Designing a minibinder against a CdiI immunity protein domain

This site poses a problem of mixed chemistry: its helices set nonpolar side chains among histidines, arginines and glutamates, so a binder must cover greasy surface without burying unpaired charges. The target is a CdiI immunity protein domain-containing protein, and the binder is a helical miniprotein of 70 residues. All structures and outcomes are computed rather than measured, with changes in binding reflecting how a structure prediction model judges each interface.

Target sequence: MAKAPVIENIVRQHAEMAAHLWNIYDHHLLHPDDNPDMDEERLARLVERLEAHLDGLRTAEEAGREIAQALYAEFPEAGELFVLRMLSSSQPLKVATLNLERVRAYLAATLPQQS

Starting binder: SSAYFRQIKEVFVDYLVFVKGMSEEEAEEMFEEIVEEIRRGASDSEEEIIRDLKDVLKGFPQLLRFLRRQ

Predicted structure:
């Protein structure tokens, strides 16, 4: 199905925002002392936004995967790789059901190492 | 306003709210004040405003990764 340029821009925003929200979510779980007042409502709302952006990418089907691949190629970082991995699953995965230790190990093994 | 400008605002507000524990209203007011200060410095073009805004936002460590996405 052909897509208008406005739709492609919206899909790109979904990919960029999903990567951004994953970075914040993962940062808080690793470093809760940076914001010790984060409550369950705020965290749940952040995860809901992340899920909504992932769903937006899934709705765009092949265009969503292509844009996520292009974004990771430009910015080969953890959030972009996470988004690409979530789109490559044969079934839609929920963030709350992930084994985060294994996700982090996968991302670390796949990303370029820095000193 | 451009989609990129709105996205920068959203990312900045997210950082202050979820990482620094600020309220959404306070974070939005802070962003608007930063933009107004930039405009008072005679920045008239959106490109100049975005460039100057990126310079100000470099002071927020988690945003640095996002700001390098160009």
């Amino acid at each position: 199905m052909a897509k208008a340029p406005v739709i492609e821009n919206i899909v790109r925003q979904h990919a960029e925002m999903a990567a951004h929200l994953w970075n914040i979510y993962d940062h808080h779980l690793l470093h809760p002392d940076d914001n010790p007042d984060m409550d369950e409502e705020r965290l749940a709302r952040l995860v809901e936004r992340l899920e909504a952006h992932l769903d937006g990418l899934r709705t765009a089907e092949e265009a969503g995967r292509e844009i996520a691949q292009a974004l990771y190629a430009e910015f080969p970082e953890a959030g972009e790789l996470f988004v690409l991995r979530m789109l490559s699953s044969s079934q839609p995965l929920k963030v709350a059901t992930l084994n985060l230790e294994r996700v982090r190990a996968y991302l670390a093994a796949t990303l370029p190492q820095q000193s | 306003s451009s989609a990129y400008f709105r996205q920068i605002k959203e990312v900045f507000v997210d950082y202050l709210v979820f990482v620094k524990g600020m309220s959404e209203e306070e974070a939005e007011e802070m962003f608007e004040e930063i933009v107004e200060e930039i405009r008072r410095g005679a920045s008239d073009s959106e490109e100049e405003i975005i460039r100057d805004l990126k310079d100000v936002l470099k002071g927020f460590p988690q945003l640095l990764r996002f700001l390098r996405r160009q």

At the start, binder helix 1 lies along target M17, H20 and I24, while helix 4 and the tail reach target H20, F75 and E80. This design is the initial running best.

Candidate 1 makes the replacements K20S in helix 1 and Q62N in the loop before helix 4. Neither old residue steadily touches the target. The pair comes out far behind in the prediction, with no reliable placement of the binder. The contacts do not explain the loss.

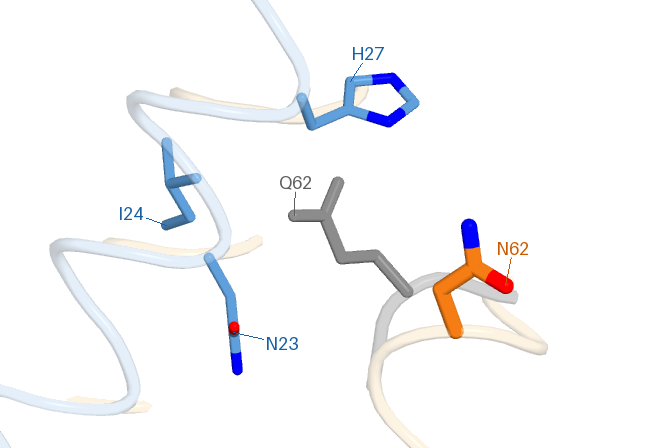
Q62N overlaid on the earlier pose near target N23, I24 and H27, with the old side chain gray, the new one orange and target residues blue. Only one of the repeated predictions is pictured each time, with dashes for its possible hydrogen bonds; some don't hold up in repeat predictions, and the text doesn't count them.

Candidate 2 changes helix 4 with L64K, R65P and F66V. Binder L64 has no steady contact, R65 grazes target N23 and E77, and F66 rests against target H20. It comes out ahead and becomes the running best, carrying all three replacements forward. P65 now sits against target E16, A19 and H20, V66 meets target E16, and K64 brushes target E77. Binder Q62 gains a backbone hydrogen bond with target H20 and contact with N23 and I24. Proline is tolerated near the start of a helix, and smaller side chains may let this segment settle closer, though no single replacement can be credited.

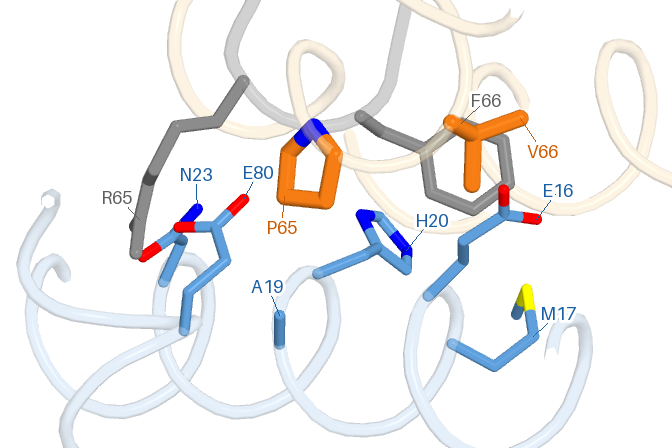
R65P and F66V near target E16, A19 and H20, with the old binder overlaid on the new pose.

Candidate 3 combines D14E, E29R and Q62F. Binder D14, in helix 1, hydrogen bonds to target H20 and forms a salt bridge with R49. Binder E29, in helix 2, has no steady partner, while Q62 touches target H20, N23, I24 and H27. The prediction puts this far behind the running best and leaves the pose uncertain. A longer acid at position 14 may misalign its polar contacts.

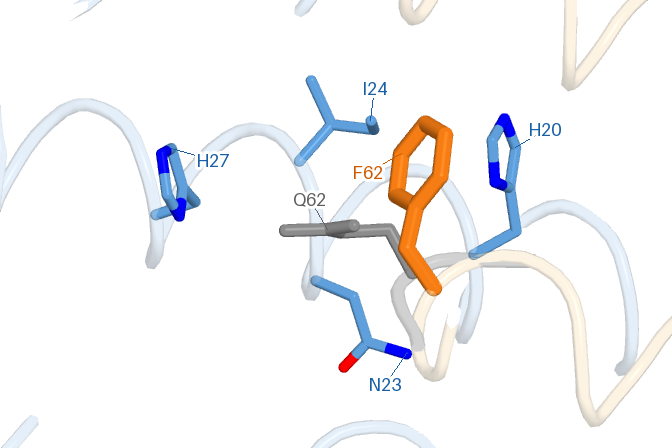
Q62F on the earlier pose, beside target H20, N23, I24 and H27.

Candidate 4 joins D14E to F18V and R68Y. Binder F18, in helix 1, nestles among target I24, M38, R42 and L46. Binder R68, in helix 4, lies against target F75 and pairs with E77 and E80. It comes out far behind, without a dependable pose. Valine probably underfills the phenylalanine's space, and tyrosine lacks the charge for salt bridges.

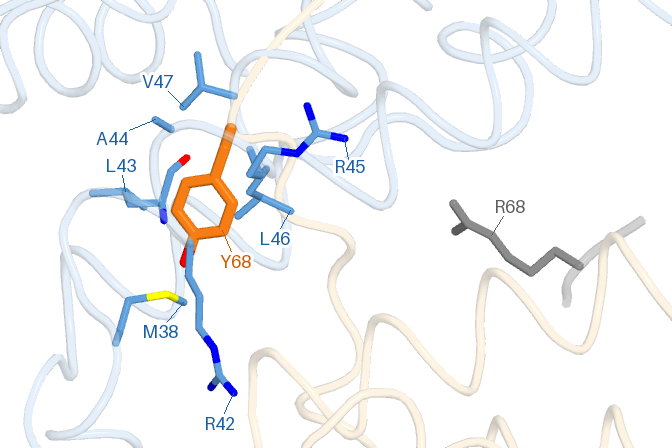
R68Y on the earlier pose, with target M38, R42, R45 and L46 drawn.

Candidate 5 carries V11A, Q62G and R68E. Binder V11, in helix 1, touches target M17 and H20, Q62 holds the loop contacts, and R68 pairs with the target glutamates. The result is far behind, and no clear complex forms. Charge repulsion at position 68 and a floppier loop are both plausible causes.

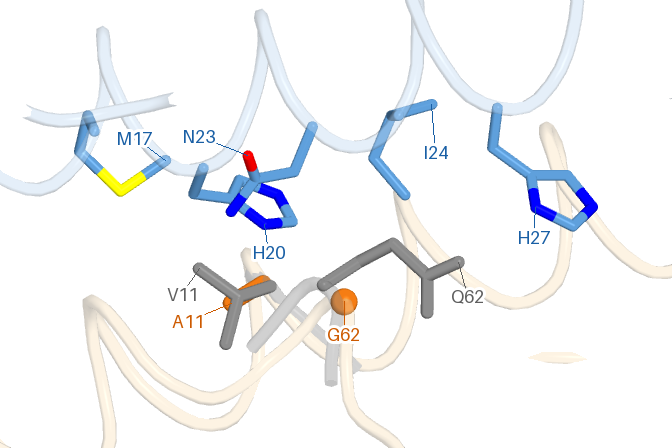
Q62G and V11A on the earlier pose, near target M17, H20, N23 and H27.

Candidate 6 brings Y15F, V66I and R68K. Binder Y15, in helix 1, skims target I24, V66 touches target E16, and R68 spans target F75, E77 and E80. In the prediction it lands far behind, with its position unresolved. Although each change is conservative, isoleucine may crowd the interface, or lysine may fail to reproduce arginine's broad, flat contact.

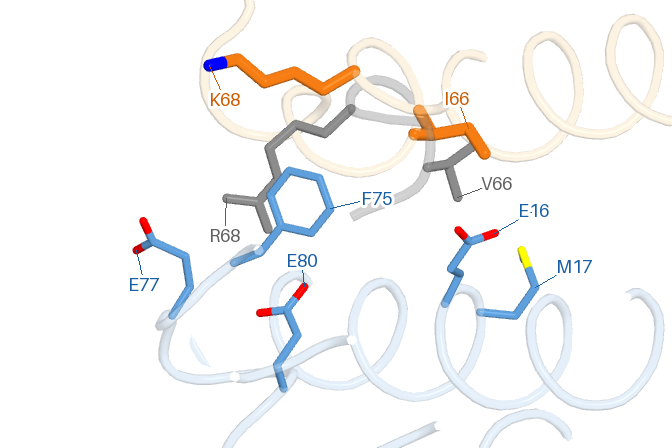
R68K and V66I with target E16, F75, E77 and E80.

Candidate 7 makes Q7L, F18P and Q62I. Binder Q7, in helix 1, touches target Q13 and M17 and hydrogen bonds to E16. Binder F18 lies against target M38 and L46, and Q62 hydrogen bonds to target H27. This set comes out far behind and yields no trustworthy pose. Proline likely disturbs helix 1 while removing the ring, and the other new side chains cannot hydrogen bond.

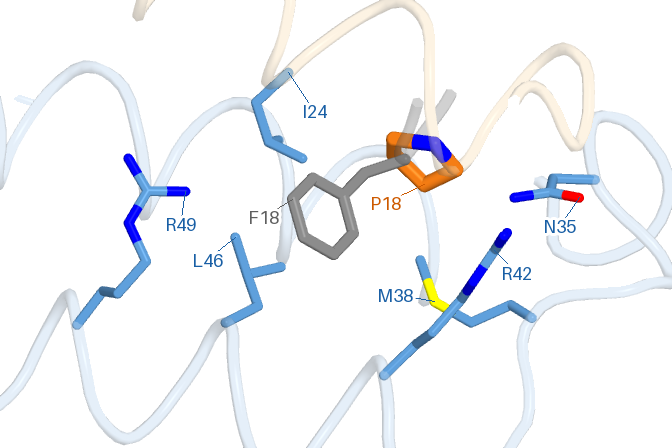
F18P on the earlier pose, among target I24, M38, R42 and L46.

Candidate 8 pairs V11A with D14E, at two helix 1 positions that both touch target H20. It falls far behind, with no settled binding mode. Glutamate's extra methylene may fit poorly between target H20 and R49, but the two effects cannot be separated.

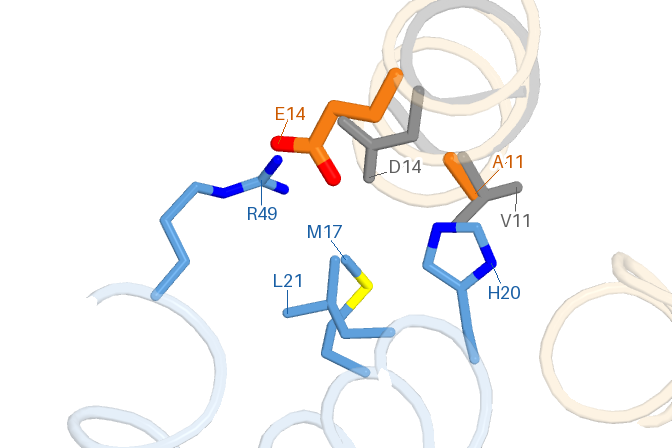
D14E and V11A on the earlier pose, facing target M17, H20, L21 and R49.

Candidate 9 applies D14E and Q62F, replacing partners of target R49 and H27 respectively. Again the prediction is far behind and the pose unreliable. The loss seen in candidate 3 therefore does not require E29R.

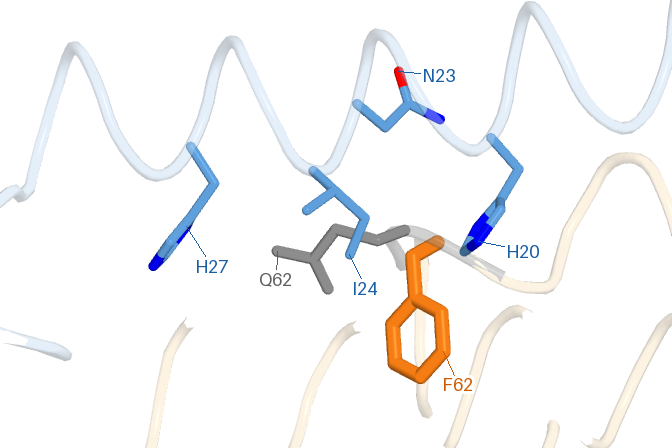
Q62F overlaid on the earlier pose, near target H20, N23, I24 and H27.

Candidate 10 combines V11A, beside target M17 and H20, with R68E, beside target F75, E77 and E80. It comes out far behind and cannot be placed with confidence. The loss in candidate 5 thus does not require Q62G, and an acid facing two acids remains a likely cause.

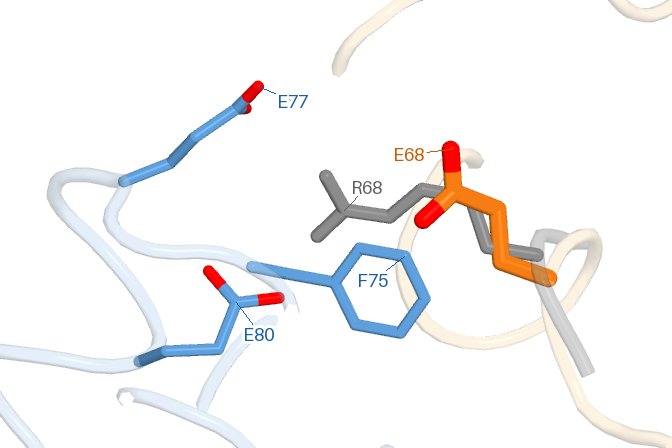
R68E on the earlier pose, with target F75, E77 and E80.

Candidate 11 introduces Q7E and P65R. Binder Q7 hydrogen bonds to target E16, and P65 rests on target E16, A19 and H20. The prediction leaves it far behind, with no firm pose. The new glutamate may repel target E16, and the restored arginine may be too bulky for the proline's seat.

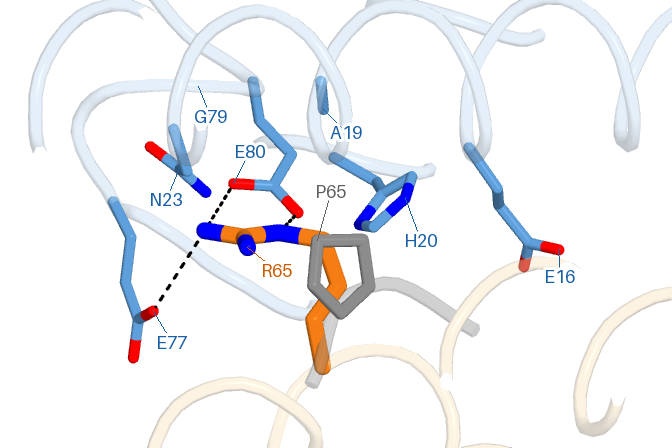
P65R with target E16, A19, H20 and E77.

Candidate 12 has D14N and P61K. Binder D14 pairs with target R49, while loop residue P61 only brushes target N23. These replacements come out far behind, and the docking is uncertain. Asparagine keeps aspartate's size but drops its charge, so the lost salt bridge is a suspect, as is a looser loop.

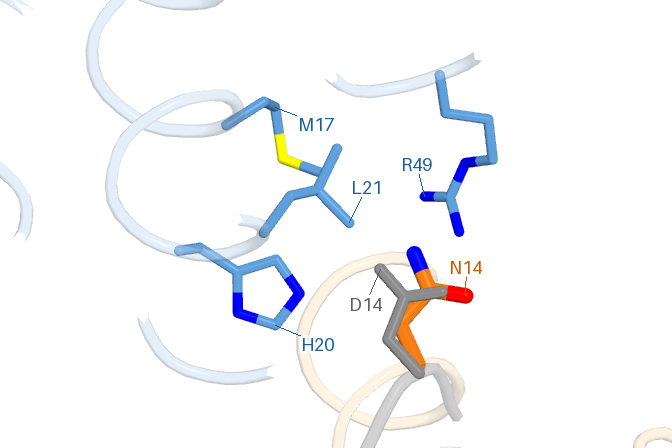
D14N on the earlier pose, near target H20, L21 and R49.

Candidate 13 couples D14E with P65R, where both old residues touch target H20. It ends up far behind, lacking a convincing pose. Two longer side chains may crowd the surroundings of that histidine.

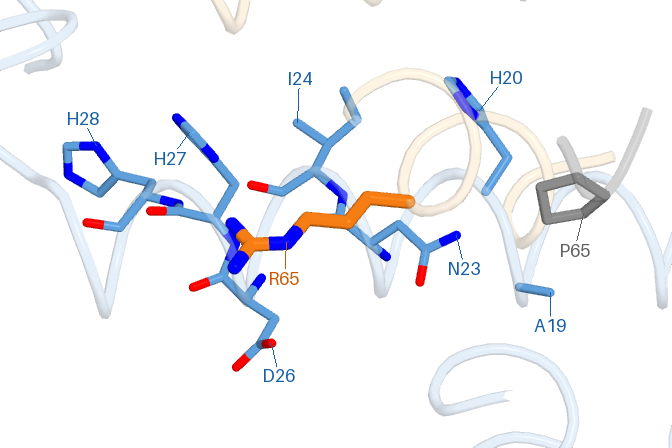
P65R on the earlier pose, near target A19, H20, N23 and H27.

Candidate 14 makes D14G and L63K. Binder D14 links target H20 and R49, and loop residue L63 grazes target H20. The predicted result is far behind, with no well-defined complex. Glycine removes the carboxylate and may also weaken helix 1, while the lysine's part is unknown.

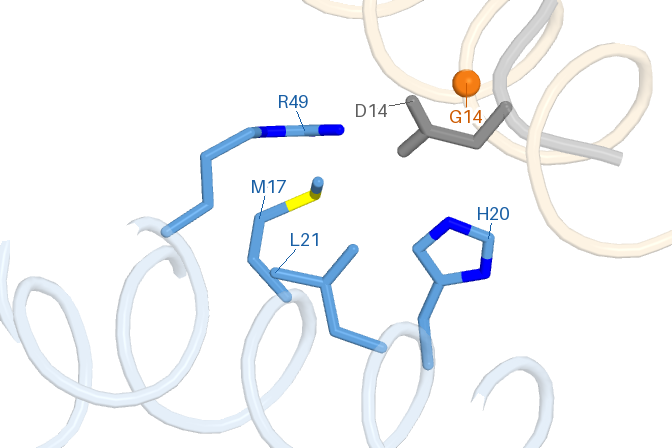
D14G on the earlier pose, beside target H20, L21 and R49.

Candidate 15 pairs Y15Q with Q62F. Binder Y15 lightly touches target I24, and Q62 meets target H20, N23, I24 and H27. It comes out far behind, with the binder's placement in doubt. The tyrosine's slight contact explains little, though its ring might support the binder's own fold.

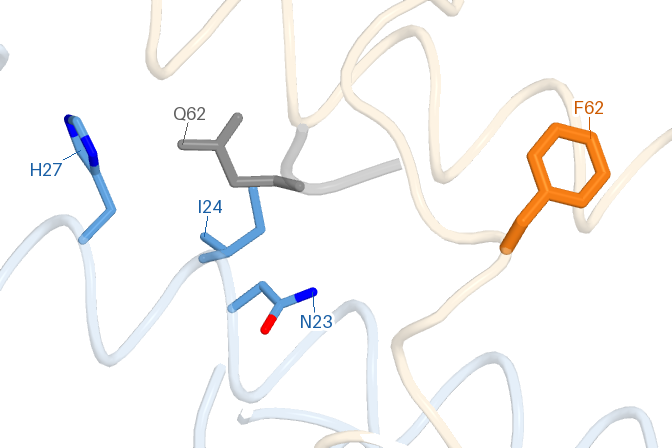
Q62F on the earlier pose, with target N23, I24 and H27.

Candidate 16 pairs V11A with Q62F. Binder V11 touches target M17 and H20, and the Q62 side chain hydrogen bonds to target H27. It comes out far ahead in the prediction, and both replacements enter the running best. A11 keeps both neighbors and adds a backbone hydrogen bond with target H20. F62 retains the backbone bond with target H20 and lies against N23, I24 and H27. Binder D14 trades target H20 for L21, while binder F18 leaves target I24 and gains R45 and R49.

Alanine plausibly lets helix 1 reseat while the new ring covers the patch around target I24. Each replacement has also appeared in losing candidates, so either their companions there were harmful or the two need each other. Neither is tested alone.

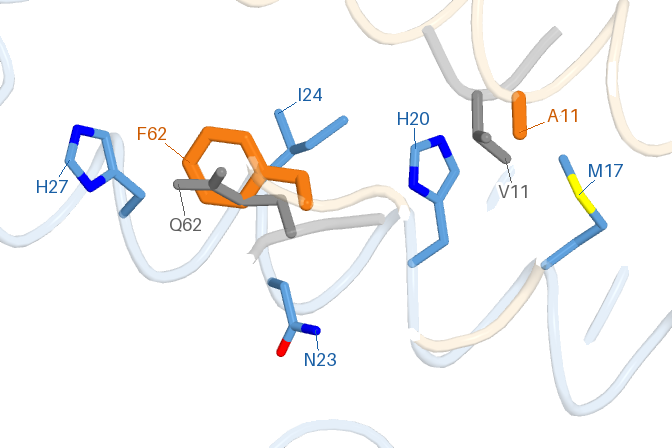
Q62F and V11A with target M17, H20, N23, I24 and H27.

Candidate 17 makes Q7E, P65R and R68E. Binder Q7 hydrogen bonds to target E16, P65 touches target A19 and H20, and R68 pairs with target E77 and E80. Against the new running best it comes out far behind, with no reliable pose. Both new acids would face target acids, and the arginine may add crowding.

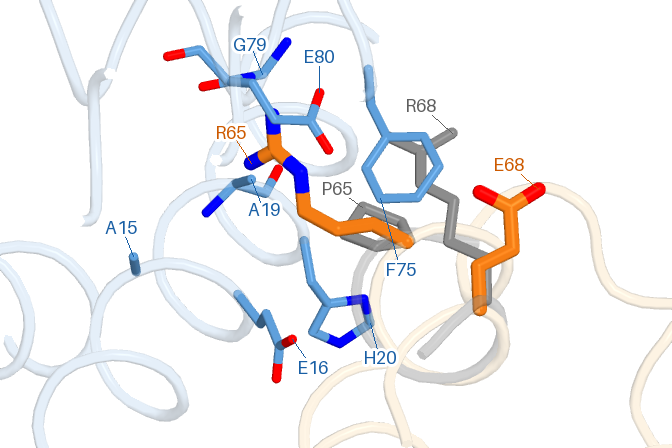
P65R and R68E on the earlier pose, near target A19, H20, F75 and E80.

The best design overall is candidate 16, which carries V11A, Q62F, L64K, R65P and F66V. It comes out far ahead of the start, with a confidently predicted interface.

Final binder: SSAYFRQIKEAFVDYLVFVKGMSEEEAEEMFEEIVEEIRRGASDSEEEIIRDLKDVLKGFPFLKPVLRRQ

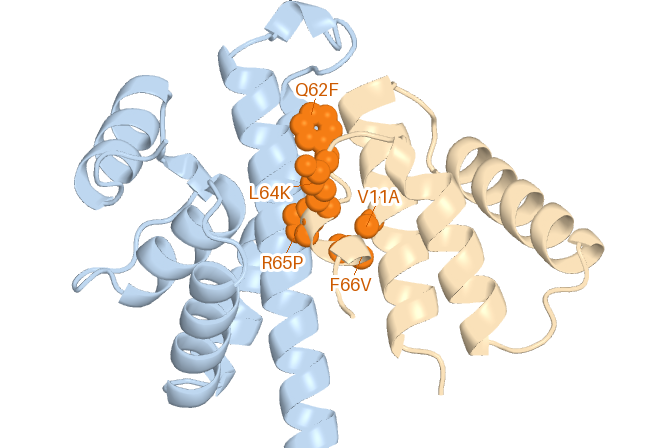
The whole final complex, with the target pale blue, the binder pale orange and side chains that differ from the start as orange spheres.

The predictions favor compact binder residues, A11, P65 and V66, against the target helix running from E16 to H20. They favor aromatic rings nearby, with F62 on target N23, I24 and H27, and F18 among target M38, L46 and the neighboring arginines. Complementary polar groups complete the interface: a neutral amide at binder position 7 for target E16, a short acid at 14 for target R49, and arginine at 68 for target F75, E77 and E80.

Because every replacement comes with others, these preferences remain inferences. Within that limit, the predictions disfavor acids at binder positions 7 and 68, lengthening or neutralizing D14, removing the ring at 18, and returning a bulky arginine to 65.